# Nanobody swaps against a HicB-like antitoxin

The target is a HicB-like antitoxin of toxin-antitoxin system domain-containing protein from Vibrionaceae.

Target sequence: MIYWTEIEEPYKGFTIYIDENPDAYRGGFEFCISNGTTILEQGLTADLESAFSTAQKWVDDYLIIPQFD

Starting nanobody, numbered sequentially: EVQLVESGGGLVQPGGSLRLSCAASGRTSLVYAMGWFRQAPGQEREFVALISIFTGRTDYSDSAKGRFTISRDNAKNTVYLQMNSLKPEDTGVYFCAAAALIGGSTVYWGQGTQVTVSS

Structure prediction before any mutation:
Amino acid sequence: MIYWTEIEEPYKGFTIYIDENPDAYRGGFEFCISNGTTILEQGLTADLESAFSTAQKWVDDYLIIPQFD
Amino acid sequence: EVQLVESGGGLVQPGGSLRLSCAASGRTSLVYAMGWFRQAPGQEREFVALISIFTGRTDYSDSAKGRFTISRDNAKNTVYLQMNSLKPEDTGVYFCAAAALIGGSTVYWGQGTQVTVSS
């Protein structure tokens, strides 16, 4: 579900969260990827569109790459 | 800042159709969602439909489901609300809204366009 006061995007069973970089001097955007209980990945990008595309690519790769112990 | 201009409202008979448009301008690269709200006289403004700019995922109010469709023109900063099977209770002012990540999450509103459904 999309909320008007935050960016929270479901994607292939994960949730992608995006916010402005808390370090205002560095700028950019932070994405976080959750499976509902755990944050599995996070990162920074220079612009908002890149935050979405990078997070989506991470999920796509995660679903394809075999998971070993 | 983000500016929103609605169009396409009018008078229509019950069962008819209308298509609303909302053009966004300004800092639109920071807009992550756009949608429609409506307000009937004496009522609070209520959610109608929402579209995610980056994923295209949509959400609808219970009253809009099955009758209204929100869509976006990928080449333009424009969203549409196709309203079918209109009922008198759909009458109201329809507002476009855009959520942008500008100093936190901020919602921008259009001026509204009147939709009247009457015999």

All structures and changes in binding described here are computational predictions, untested by experiment.

## Round 1

Problem: How do F54→T in CDR2 and I102→K in CDR3 affect the starting nanobody?

Solution: The pair is predicted to be deleterious. Neither design has a reliable placement on the target, so contacts cannot explain why. The start remains the parent, the design that receives the next swaps.

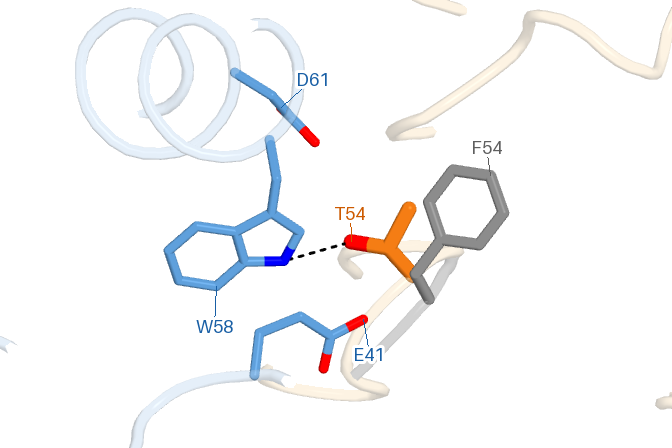
F54→T near target E41, W58 and D61, with the old binder overlaid on the new pose (old side chain gray, new orange, target blue). Dashes in these pictures mark polar contacts in a single prediction; the text follows the consensus of the predictions, so the two can differ.

## Round 2

Problem: What follows from F54→L and T55→R, both in CDR2?

Solution: Predicted affinity is lower, and the parent stays. Again, no binding mode is dependable enough to interpret.

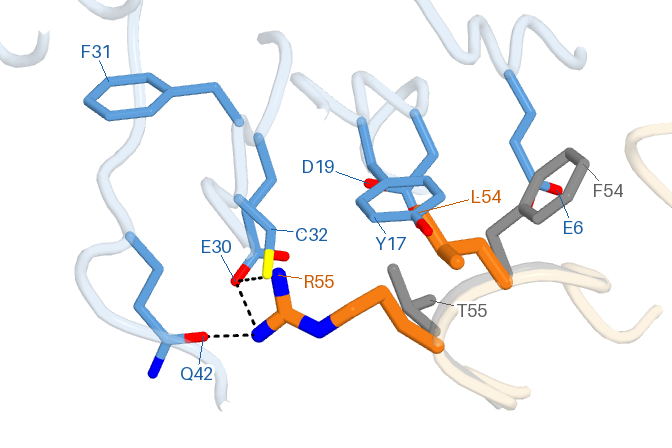
F54→L and T55→R near target Y17, D19 and E30, with the old binder overlaid on the new pose.

## Round 3

Problem: How does Y32→R in CDR1 fare alongside F54→Y?

Solution: The variant scores below the parent and is dropped. Its placement is also uncertain, leaving the cause unknown.

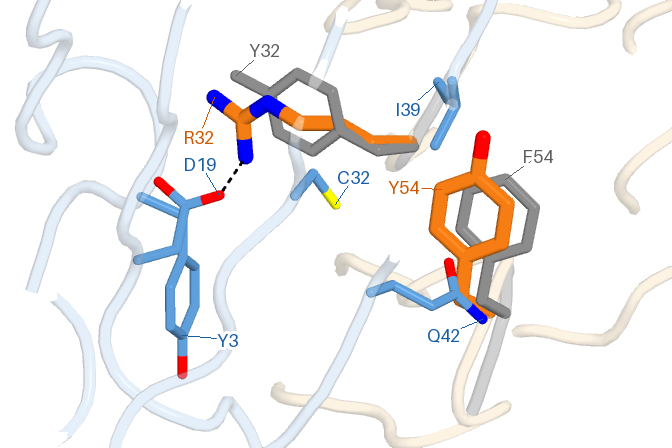
Y32→R and F54→Y near target Y3, D19 and I39, with the old binder overlaid on the new pose.

## Round 4

Problem: What happens with Y32→W plus S105→N in CDR3?

Solution: The modelled interaction gets much stronger, and this becomes the parent. A well-defined pose emerges, with binder W32 against target W4, E6, I7 and F52, and binder N105 against target T5. The broad indole plausibly suits this largely hydrophobic patch, though this round cannot divide the credit.

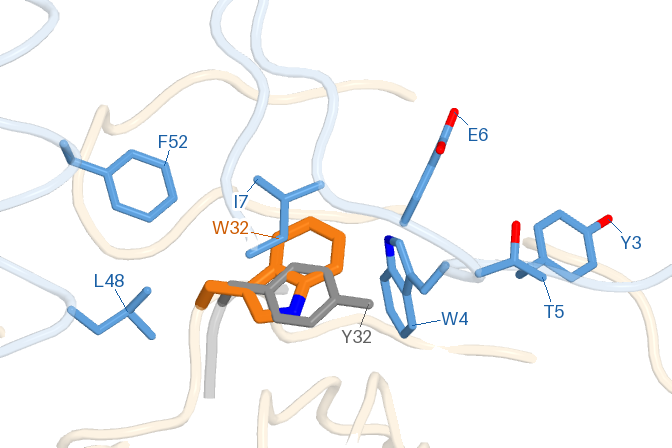
Y32→W among target W4, E6, I7 and F52.

## Round 5

Problem: What does the reversal W32→Y do together with A100→G in CDR3?

Solution: It gives a far poorer predicted binder, so neither swap is kept. The pose becomes uncertain. Binder A100 has no stable target contact in the parent, which points toward the lost indole, although glycine may also loosen the loop.

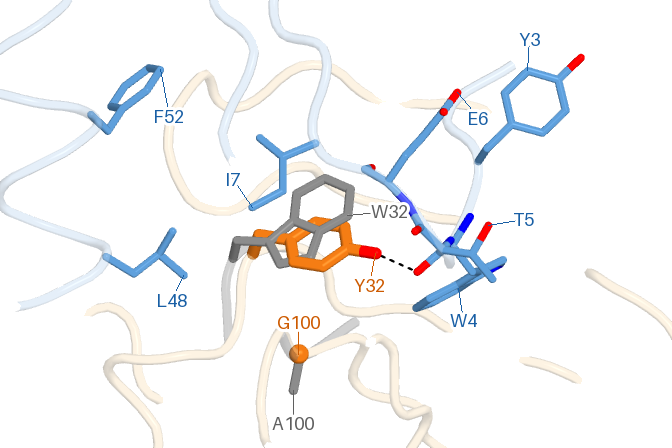
W32→Y and A100→G with target W4, I7, L48 and F52.

## Round 6

Problem: What is the effect of F54→W alone?

Solution: Predicted affinity is far lower, and F54 stays. In the parent, its ring rests against the target's helical L48, E49 and F52. With tryptophan there is no trustworthy pose, suggesting that the larger ring fits this surface poorly.

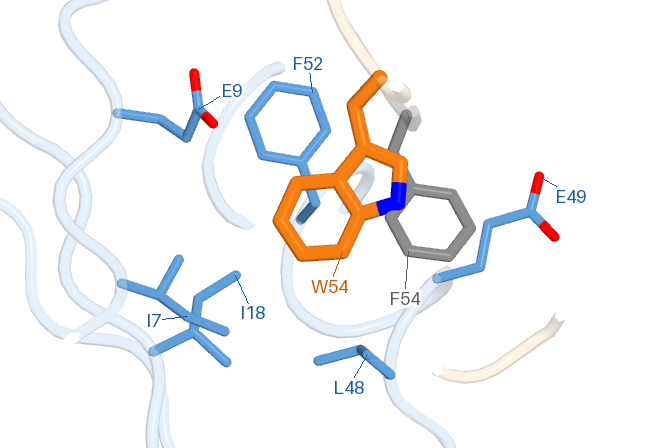
F54→W beside target L48, E49 and F52.

## Round 7

Problem: How do G35→I in CDR1 and N105→T compare with the parent?

Solution: They score far below it and are discarded. In the parent, G35 grazes target W4 and N105 meets target T5, whereas the variant cannot be placed reliably. Isoleucine may crowd target W4, but its effect is inseparable from threonine's.

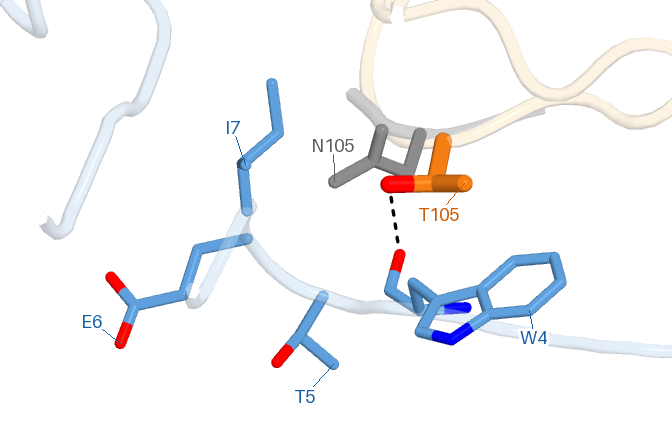
N105→T near target W4, T5, E6 and I7.

## Round 8

Problem: What comes of A33→V in CDR1?

Solution: The swap is predicted to be beneficial and carries forward. Both alanine and valine contact target W4, and valine's extra methyl groups may fit the ring more snugly. The gain comes despite binder L101 losing contact with target L48.

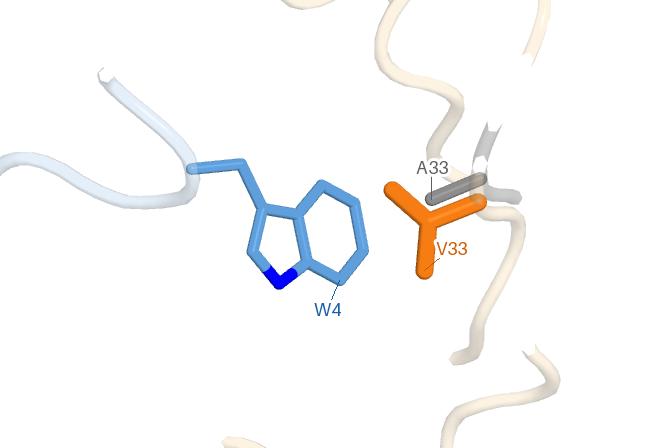
A33→V beside target W4.

## Round 9

Problem: How does the design respond to G35→A with A99→L in CDR3?

Solution: The modelled interaction gets much weaker, so the parent stands. Binder position 99 still meets target W4, but position 35 and V33 lose it. Binder W32 also loses target E6, and binder F37 loses target Y3. Binder N105 gains contact with target W4 and a hydrogen bond to the target's E6 backbone, yet the added bulk seems to disturb a close fit.

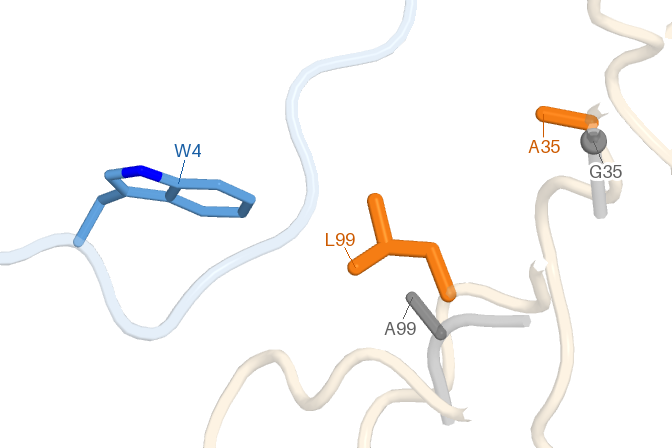
G35→A and A99→L around target W4.

## Round 10

Problem: What results from L50→M and S52→G in CDR2?

Solution: This is a better predicted binder and the new parent. Binder position 50 now only brushes target W4, and glycine gives up serine's hydrogen bond to target E9. These losses do not explain the gain. Binder L101 regains target L48, so a small repositioning may contribute.

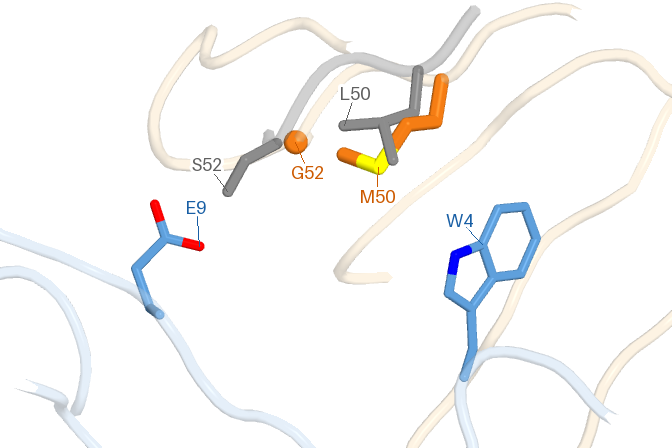
L50→M and S52→G with target W4 and E9.

## Round 11

Problem: What does R57→K in CDR2 do?

Solution: It is predicted to be strongly deleterious, and R57 is retained. Arginine forms a salt bridge with target E9 and lies against target P10. Lysine keeps the bridge and hydrogen-bonds to the P10 backbone, while binder M50 settles against target W4. However, binder T55 loses its hydrogen bond to target E9. Charge alone appears insufficient, and arginine's flat guanidinium group may better support the local geometry.

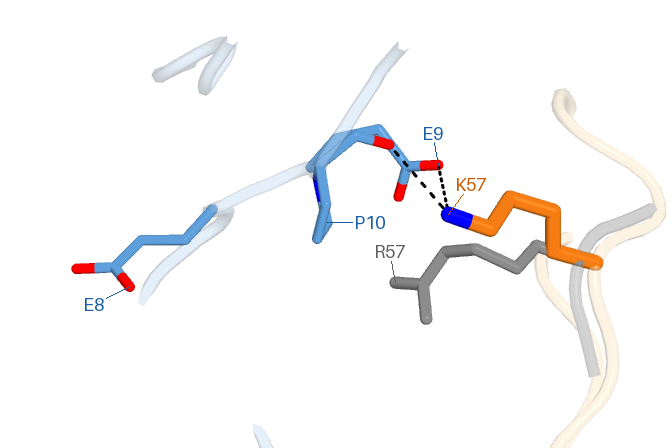
R57→K beside target E8, E9 and P10.

## Round 12

Problem: Where do F54→S and R57→I leave the design?

Solution: It scores far below the parent, which stays. No dependable pose remains. Losing both the ring against the target helix and the charge facing target E9 is a likely cause, though their shares are unknown.

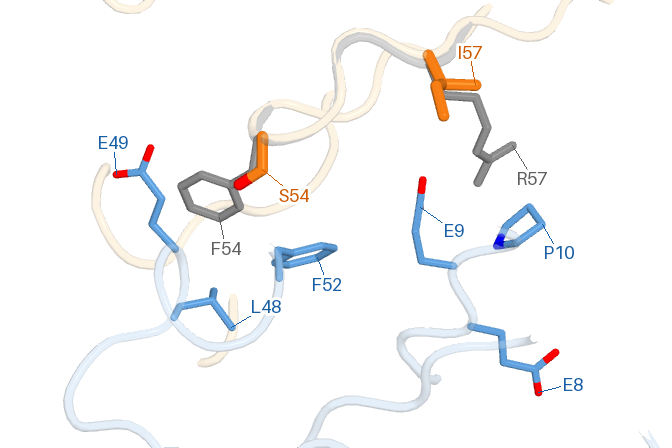
F54→S and R57→I overlaid on the parent's pose, near target E9, P10, L48 and F52.

## Round 13

Problem: How do two tryptophans, R57→W and I102→W, perform?

Solution: Predicted affinity is much lower, and both are dropped. Binder W57 lies against target E9 and P10 but cannot form the salt bridge, a plausible cost. Binder W102, like isoleucine, only skims target E20. Elsewhere, binder W32 reaches target E9, and binder L101 trades target L48 for I7.

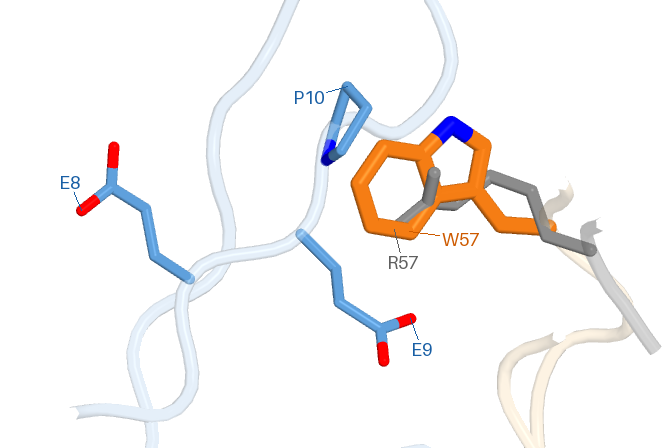
R57→W beside target E8, E9 and P10.

## Round 14

Problem: What is the outcome of R57→N with G104→F in CDR3?

Solution: The variant is a far poorer predicted binder and is set aside. Binder N57 hydrogen-bonds to target E9 and the P10 backbone, but the salt bridge is gone. Binder F104 loses glycine's backbone hydrogen bond to target E20. Either loss could matter. Binder F37 and F47 also leave target Y3, and binder L101 leaves target L48, which new contacts with target I2, W4 and E9 apparently cannot offset.

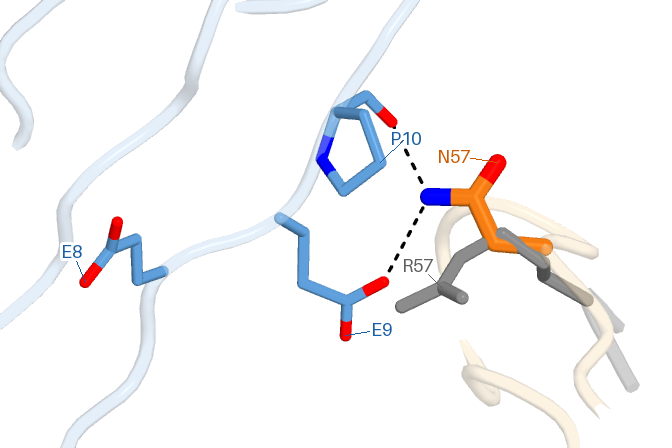
R57→N beside target E8, E9 and P10.

## Round 15

Problem: How does W32→F fare on its own?

Solution: The modelled interaction gets far weaker, so W32 stays. Tryptophan spans target W4, E6, I7 and F52, whereas phenylalanine yields no convincing pose. This isolated swap suggests that a smaller aromatic ring cannot cover the patch, consistent with the tyrosine designs.

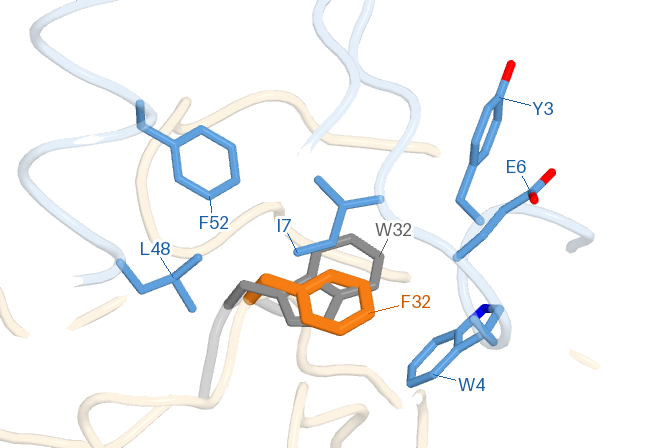
W32→F among target W4, E6, I7 and F52.

## Round 16

Problem: What follows from V107→I in CDR3?

Solution: The swap is predicted to be roughly neutral, and the parent is kept. Valine sits against target W4, while isoleucine makes only glancing contact with target Y3. The position seems to tolerate either branched side chain.

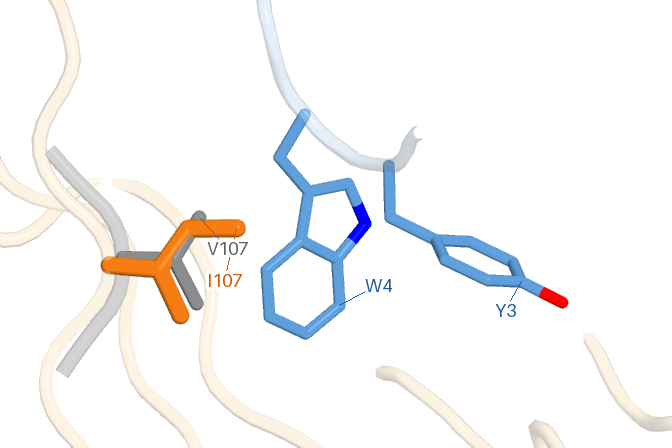
V107→I near target Y3 and W4.

## What the target wants from a binder

The best design comes from round 10 and is a far better predicted binder than the start. It carries Y32→W, A33→V, L50→M, S52→G and S105→N.

Final sequence: EVQLVESGGGLVQPGGSLRLSCAASGRTSLVWVMGWFRQAPGQEREFVAMIGIFTGRTDYSDSAKGRFTISRDNAKNTVYLQMNSLKPEDTGVYFCAAAALIGGNTVYWGQGTQVTVSS

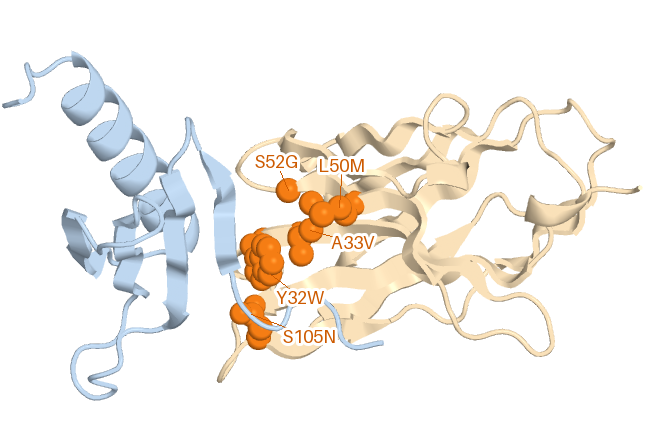
The final complex, with the target pale blue, the binder pale orange and side chains that differ from the start as orange spheres.

The predictions favor a close hydrophobic fit around target W4, supplied by binder W32, V33, F37, A97, A99 and V107. Position 32 calls for tryptophan, 33 prefers valine to alanine, and 107 accepts valine or isoleucine.

In CDR2, they favor phenylalanine at 54 against the target helix, and arginine at 57 joining binder T55 at target E9. In CDR3, the model has binder L101 against target D19, E20, F29 and L48, with the binder's G103 and G104 backbones hydrogen-bonded to target E20, although no swap isolates these roles.

The predictions disfavor smaller rings at binder position 32, tryptophan at 54 and even lysine at 57. Added bulk at 35, 99 and 104 also looks best avoided, though that evidence comes only from paired swaps.